Biochemist: The target is a rhodanese domain-containing protein from Bacillaceae, and its site sets acidic side chains beside greasy ones. How does a nanobody satisfy the charges while covering the hydrocarbon?

The target sequence: MKKIDQQHILEDDYCVIDVRDYVSAHNQPFPSAENIPLSYLPRVLQERFDCTKDIVLISDDFRGVRLAAKLIRKRNNRPIYYLQNE

The starting nanobody: QVQLVESGGGLVQPGGSLRLSCAASGFTLGDAVLGWFRQDPGKEREFVAALRWSTGSTAYADSVKGRFTISRDNAKNTLYLQMNNPKPEDTAVYYCARIDRRDKLLDAENVDYWGQGTQVTVSS

Folding the sequences together gives this model.
């Protein structure tokens, strides 16, 4: 799973998913991202996830990225990238 | 006959401002991604900013965020780069570019048409 550099992409080429909790996402929002906290991600993936683009994950740490990617890969093989908030 | 013609370069003092223009012709703007790159002598061309024409979505190099603004005038088919608070390290030849979307990266290797360039010199 590859880290991407925000300055080398246009975000509207991707589905951008922020897997941080609601408080973290509210305090530091990523406007192009949909905030789906990790605890809700399995349900959202099953019920309404309809992205056809490559996926960018936003998290405060790499563990959240790995967990989100594992859940998404059970459903498809599209490339998954991450943008780490440091 | 894609053409990208830059104008507006010149000498500017630190803390001033300068606006570059790029007139685009010979292709359908639609979903095109246009941008600005710059080059110091002896170095590779460096990404500055890009804009998707259809949506207005933008990206900026970290070195220019908050100081430069990319924009467009759809009626004139013209891309702009507003350079505020320029620094001596912004001195370069600035190129207007059309960026191929094949791999979606905003790198110089993905540019399929370059303008001829306009010199910007920030006095030291």
């Amino acid at each position: 799973m590859k880290k991407i550099d925000q300055q080398h992409i246009l975000e509207d080429d991707y589905c951008v998913i922020d897997v941080r909790d609601y408080v973290s996402a509210h305090n530091q929002p990523f406007p192009s991202a949909e905030n789906i906290p990790l605890s809700y991600l399995p349900r959202v993936l099953q019920e309404r996830f309809d992205c056809t683009k490559d996926i960018v994950l936003i998290s405060d740490d790499f563990r959240g990225v790995r967990l989100a990617a594992k859940l998404i890969r059970k459903r498809n093989n599209r490339p998954i990238y991450y943008l780490q908030n440091e | 006959q894609v053409q990208l013609v830059e104008s507006g370069g010149g000498l500017v003092q630190p803390g001033g401002s300068l606006r570059l223009s790029c007139a685009a012709s010979g292709f359908t703007l639609g979903d095109a991604v246009l941008g600005w790159f710059r080059q110091d002598p002896g170095k590779e061309r460096e990404f500055v900013a890009a804009l998707r024409w259809s949506t207005g979505s933008t990206a900026y190099a970290d070195s220019v965020k908050g100081r430069f603004t990319i924009s467009r005038d759809n009626a004139k088919n013209t891309l702009y780069l507003q350079m505020n608070n320029p620094k001596p390290e912004d001195t370069a030849v600035y190129y207007c570019a059309r960026i191929d979307r094949r791999d979606k990266l905003l790198d110089a290797e993905n540019v399929d048409y370059w303008g001829q360039g306009t010199q910007v010199t920030v006095s030291s």

Structural biologist: Every structure and binding effect here is computed, not measured. Numbering is sequential along each chain, with no antibody scheme. Initially, the binder's CDR2 meets the target's acids: Arg52 forms salt bridges with Asp12 and Asp13, and Thr55 hydrogen-bonds to Asp12. In CDR3, Leu106 makes a backbone hydrogen bond with target His8 and rests on His8, Ile9 and Leu10. Each trial alters the parent sequence, meaning the best design so far.

Biochemist: Would Ser57Arg/Leu105Ala in the binder tighten or loosen the grip?

Structural biologist: Loosen it, by prediction. Ser57 in CDR2 lies against target Asp12, and Leu105 in CDR3 grazes His8 and Ile9. Arginine might seem to suit an acid, but the variant has no reliable placement, so its length may be a problem.

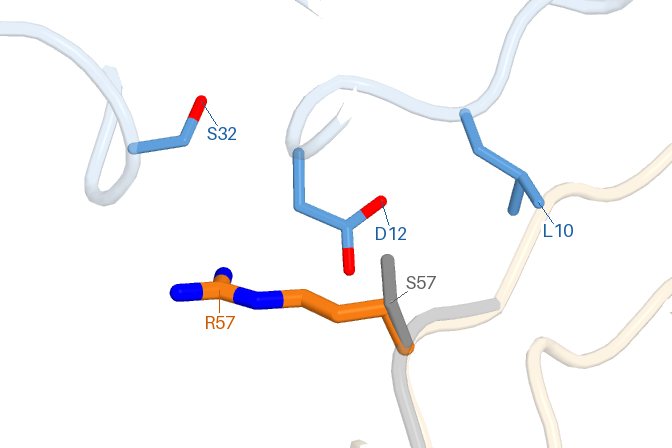
Ser57Arg near target Leu10, Asp12 and Ser32, with old side chains gray, new ones orange and target residues blue. Only one of the repeated predictions is pictured each time, with dashes for its possible hydrogen bonds; only those that persist from model to model count as bonds in the text.

Biochemist: With Val33Met/Ser57Lys, does the binder hold on any differently?

Structural biologist: Yes, it is predicted to lose hold. Val33 in CDR1 sits on target Leu10, and Ser57 on Asp12. Both replacements are longer and could crowd those contacts, though no dependable pose emerges to show it.

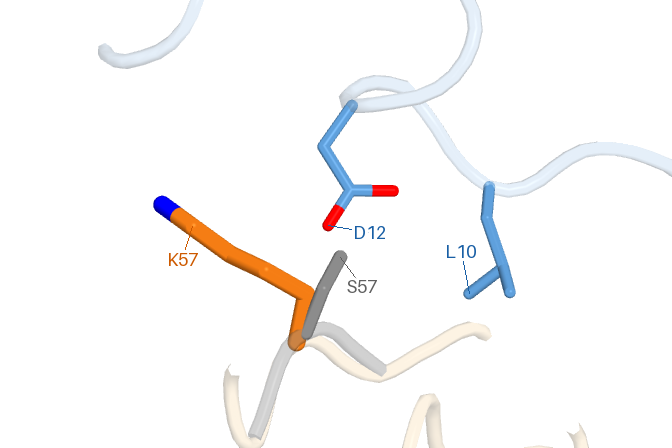
Ser57Lys beside target Leu10 and Asp12.

Biochemist: Is binding increased, decreased or unchanged by Ala50Leu/Ser57Gly?

Structural biologist: Decreased, as modelled. Ala50 in CDR2 only brushes target Leu10. Leucine adds bulk there, while glycine removes the side chain facing Asp12. The docking becomes uncertain, and either change could be responsible.

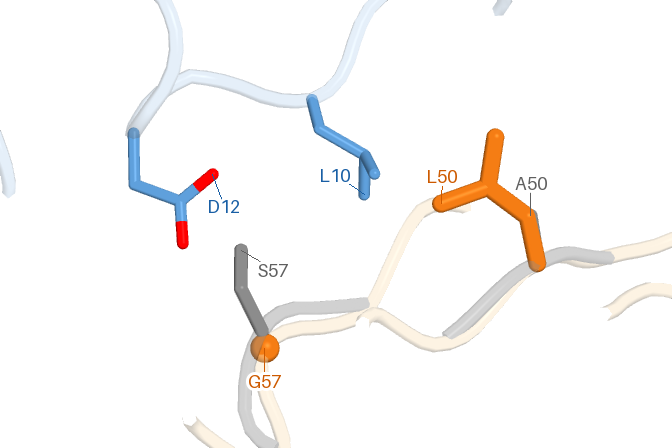
Ser57Gly and Ala50Leu with target Leu10 and Asp12.

Biochemist: Does Lys104Tyr/Leu105Ala tighten or loosen things?

Structural biologist: The predicted grip loosens. Lys104 in CDR3 lies against target Asp13. Tyrosine gives up a positive charge beside that acid, and alanine trims the neighboring leucine. No clear binding mode remains.

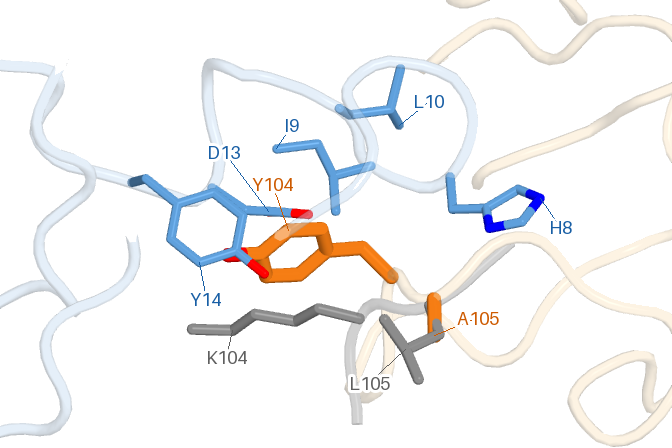
Lys104Tyr and Leu105Ala with target His8, Ile9, Leu10, Asp13 and Tyr14.

Biochemist: If we swap in Thr58Val/Lys104Pro/Leu105Ile, does the hold differ?

Structural biologist: Yes, it is expected to hold better, and this becomes the parent sequence. The pose shifts. Where Lys104 met target Asp13, Pro104 nestles against Tyr14, Val56 and Tyr81. Ile105 reaches target Leu83, while Val58 in CDR2 just skims Leu10, as threonine did.

The binder's Arg52 and Thr55 let go of Asp12. Arg52 now leans on Leu10 and hydrogen-bonds to Tyr14, and framework Phe47 meets target His8. Proline's compact, nonpolar ring plausibly suits its hydrophobic surroundings, but the three changes share the credit.

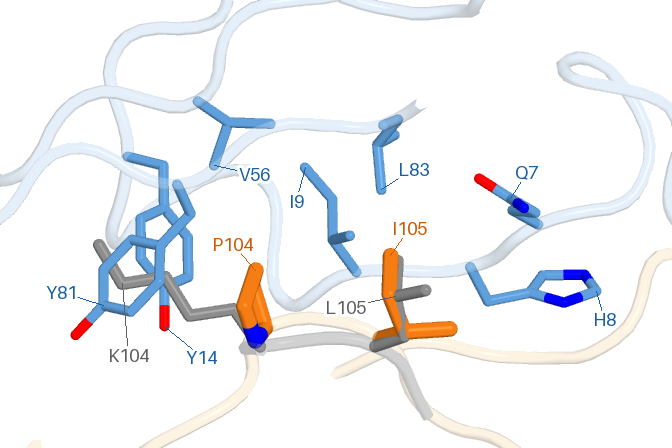
Lys104Pro and Leu105Ile among target Gln7, His8, Ile9, Tyr14, Val56, Tyr81 and Leu83.

Biochemist: How would you classify Ser57Phe/Val58Ala?

Structural biologist: Predicted binding is greatly decreased. In this parent sequence Ser57 hydrogen-bonds to target Asp13, which phenylalanine's side chain cannot do. Alanine also shortens the side chain near Leu10, and the complex has no trustworthy arrangement.

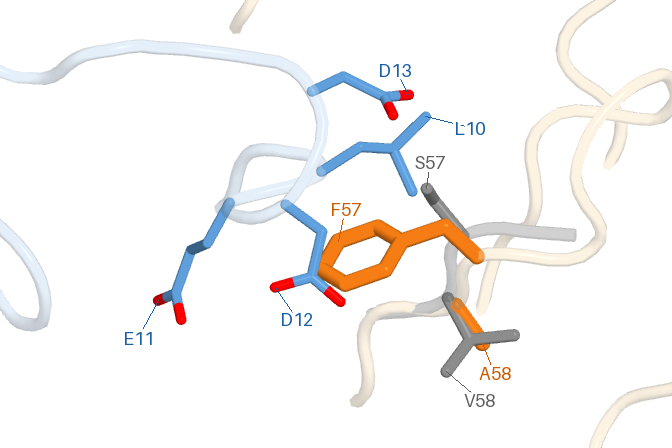
Ser57Phe and Val58Ala beside target Leu10, Glu11, Asp12 and Asp13.

Biochemist: Would Thr55Ser/Pro104Tyr tighten the grip or loosen it?

Structural biologist: Loosen it sharply, the predictions say. Thr55 only grazes target Asp13, and serine keeps its hydroxyl. I suspect tyrosine more, since it may be too large for proline's place against Tyr14, Val56 and Tyr81, but there is no firm pose to check.

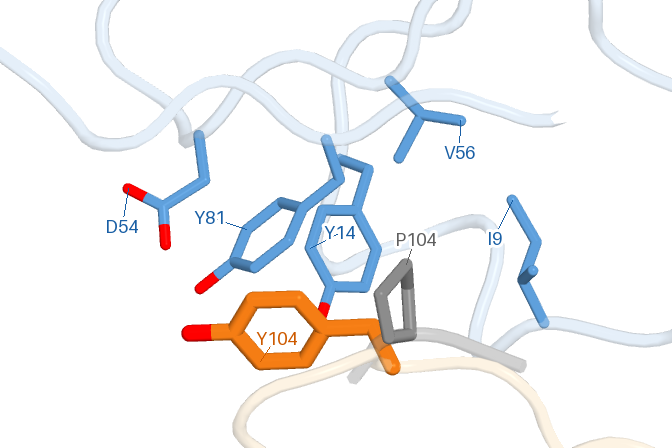
Pro104Tyr with target Ile9, Tyr14, Asp54, Val56 and Tyr81.

Biochemist: Does the binder hold differently with Asp103Gly/Val111Ala?

Structural biologist: Yes, its modelled hold is far better, and both changes enter the parent sequence. Neither original CDR3 residue touches the target consistently. Ala111 still does not, and Gly103 just brushes Tyr81. Next door, however, Pro104 adds target Ile9 to its partners, while Arg52 loses its hydrogen bond to Tyr14.

Glycine's backbone freedom may let the loop seat more closely. Still, the contacts do not fully explain so large a gain, and alanine may contribute.

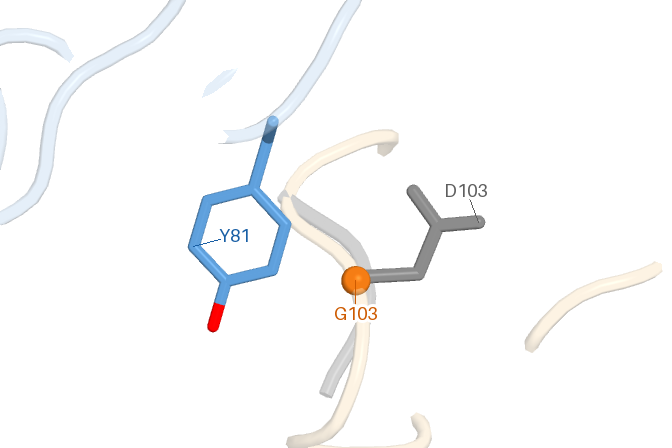
Asp103Gly near target Tyr81.

Biochemist: Pro104Tyr/Ile105Gly: increased, decreased or unchanged?

Structural biologist: Strongly decreased, by computation. A large aromatic replaces the proline seated on target Ile9, Tyr14, Val56 and Tyr81. Glycine removes Ile105, which now lightly touches Gln7, His8 and Ile9. The binder finds no convincing position, perhaps because the loop loses its shape.

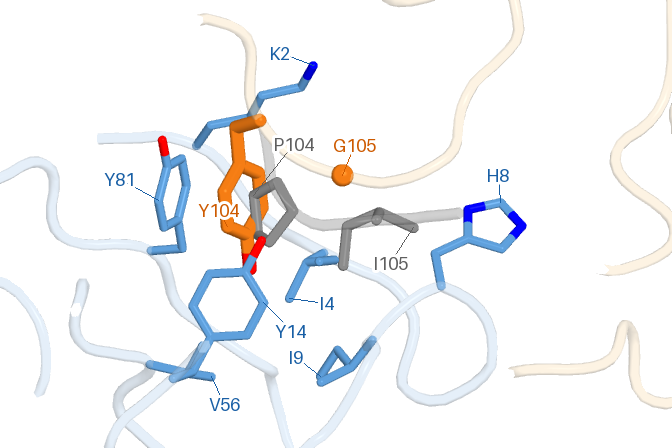
Pro104Tyr and Ile105Gly with target Lys2, Ile4, His8, Ile9, Tyr14, Val56 and Tyr81.

Biochemist: Is the grip tighter or looser with Gly103Thr/Pro104Ile?

Structural biologist: Much looser, as predicted. Thr103 loses glycine's light touch on target Tyr81. Ile104 keeps Ile9, Tyr14 and Tyr81 but misses Val56. Hydrophobicity alone seems insufficient here, and the backbone shape allowed by glycine followed by proline may matter.

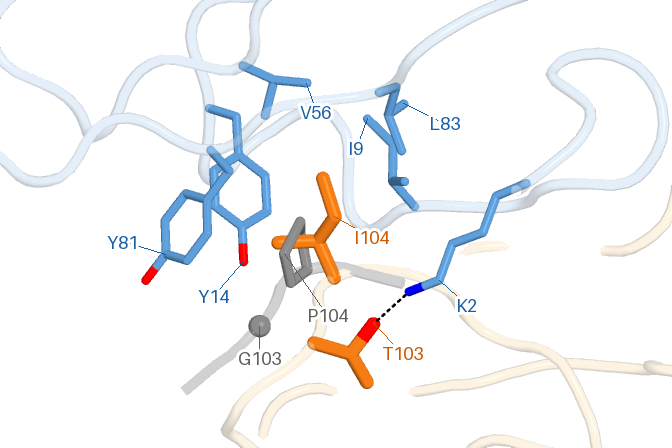
Pro104Ile and Gly103Thr with target Lys2, Ile9, Tyr14, Val56, Tyr81 and Leu83.

Biochemist: Does swapping in Arg52His/Ser57Arg/Ile105Leu alter the hold?

Structural biologist: Yes, the predicted hold is far weaker. Arg52 lies on target Leu10 and pairs with Asp13, a double role that a shorter, mostly neutral histidine would struggle to fill. Ser57's hydroxyl bond to Asp13 goes too, while the change at 105 is conservative. The placement is too uncertain to apportion blame.

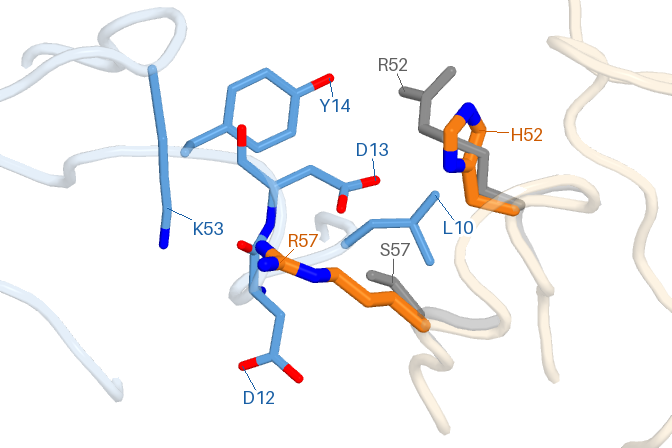
Ser57Arg and Arg52His near target Leu10, Asp12, Asp13, Tyr14 and Lys53.

Biochemist: And your classification of Val58Thr/Gly103Asp/Ile105Gln?

Structural biologist: A large computed decrease. Asp103 gains a salt bridge with target Lys2, Gln105 lies against Ile4, and Thr58 still skims Leu10. But Arg52 comes off Leu10 and Pro104 off Ile9. The new contacts apparently cannot repay that lost packing. Pro104 again lacks Ile9 when aspartate precedes it, which supports a role for glycine.

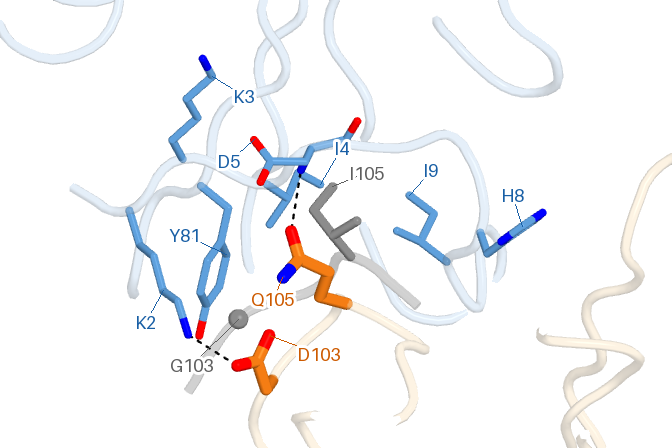
Ile105Gln and Gly103Asp with target Lys2, Lys3, Ile4, Asp5, His8, Ile9 and Tyr81.

Biochemist: Would Pro104Thr/Leu106Tyr loosen or tighten the grip?

Structural biologist: It is expected to loosen severely, with no settled pose. Threonine brings a hydroxyl into proline's hydrophobic seat. Tyrosine could in principle keep Leu106's backbone bond to target His8, but its ring may fit poorly over His8, Ile9 and Leu10.

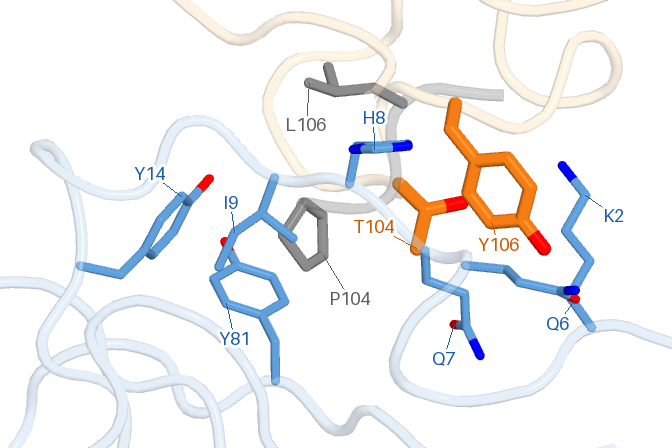
Pro104Thr and Leu106Tyr with target Lys2, Gln6, Gln7, His8, Ile9, Tyr14 and Tyr81.

Biochemist: Does Ala50Gly/Gly103Ile make any difference to the hold?

Structural biologist: Yes, it loses a great deal of predicted hold, and the docking is unresolved. The original residues only graze target Leu10 and Tyr81, respectively, so lost contacts explain little. Branched isoleucine may restrict the bend in CDR3, or removing alanine's methyl may unsettle CDR2.

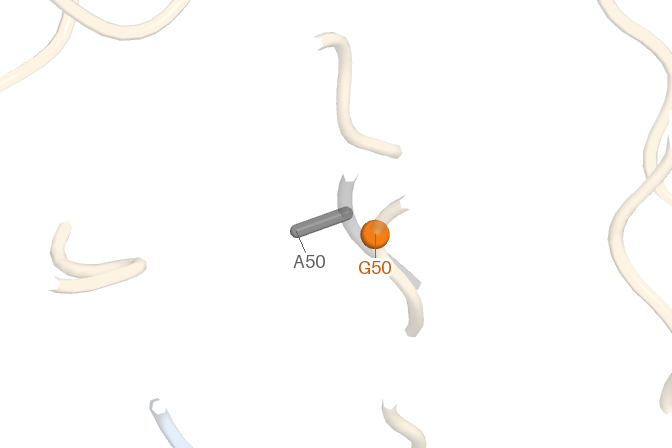
Ala50Gly, with no target residue close enough to be drawn.

Biochemist: On the present parent sequence, does Thr55Ser/Pro104Tyr increase binding, decrease it or leave it unchanged?

Structural biologist: It decreases steeply in the model, again without a credible pose. Thr55 now hydrogen-bonds to target Asp13, which serine could also do. Gly103 and Ala111 do not rescue this pair, consistent with tyrosine fitting poorly in proline's place.

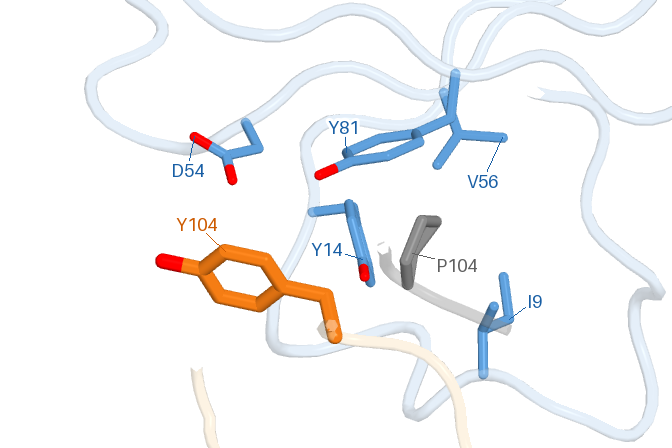
Pro104Tyr among target Ile9, Tyr14, Asp54, Val56 and Tyr81.

Biochemist: Would Ser57Thr/Arg102Ser tighten or loosen the binder's grip?

Structural biologist: Loosen it greatly, by prediction, leaving no well-defined complex. Threonine retains the hydroxyl that Ser57 offers target Asp13, but adds a methyl. Arg102 in CDR3 only brushes Tyr81, though its charge might help near an acidic surface. The contacts do not settle the cause.

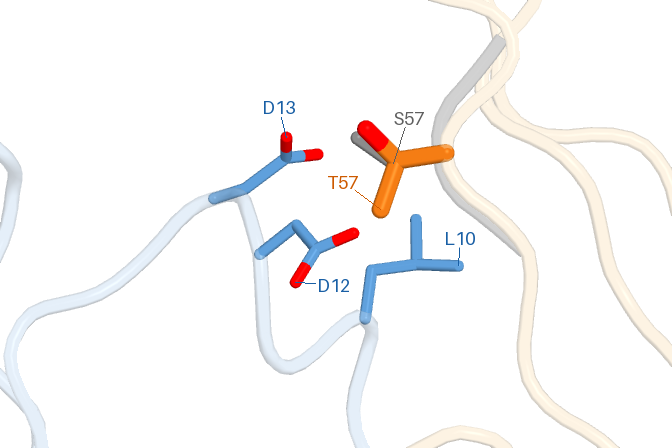
Ser57Thr beside target Leu10, Asp12 and Asp13.

Biochemist: Which design comes out best overall?

Structural biologist: The one carrying Thr58Val/Asp103Gly/Lys104Pro/Leu105Ile/Val111Ala. Its predicted binding is far better than the starting nanobody's, with moderate confidence in the interface.

Its sequence: QVQLVESGGGLVQPGGSLRLSCAASGFTLGDAVLGWFRQDPGKEREFVAALRWSTGSVAYADSVKGRFTISRDNAKNTLYLQMNNPKPEDTAVYYCARIDRRGPILDAENADYWGQGTQVTVSS

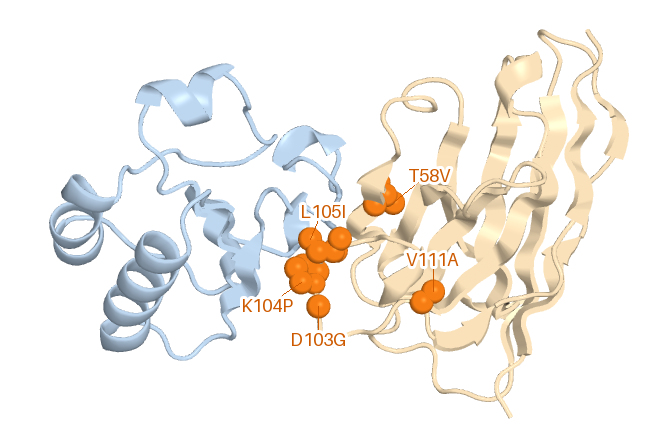
The whole final complex, with the target pale blue, the binder pale orange and side chains that differ from the start as orange spheres.

Biochemist: So what does this target want from a binder?

Structural biologist: The predictions favor compact nonpolar packing with a polar edge. The binder's Pro104 covers target Ile9, Tyr14, Val56 and Tyr81, with flexible Gly103 before it. Leu106 covers His8, Ile9 and Leu10 and bonds to His8 through the backbone, while hydrophobic Val33 and aromatic Phe47 meet Leu10 and His8, respectively. At the edge, target Asp13 takes a long cation, Arg52, and small hydroxyl donors, Thr55 and Ser57.

They disfavor replacing Ser57 or Pro104, putting a side chain back at 103, and trading hydrophobic packing for a peripheral salt bridge. Since every trial combines changes, these preferences for individual positions remain inferences.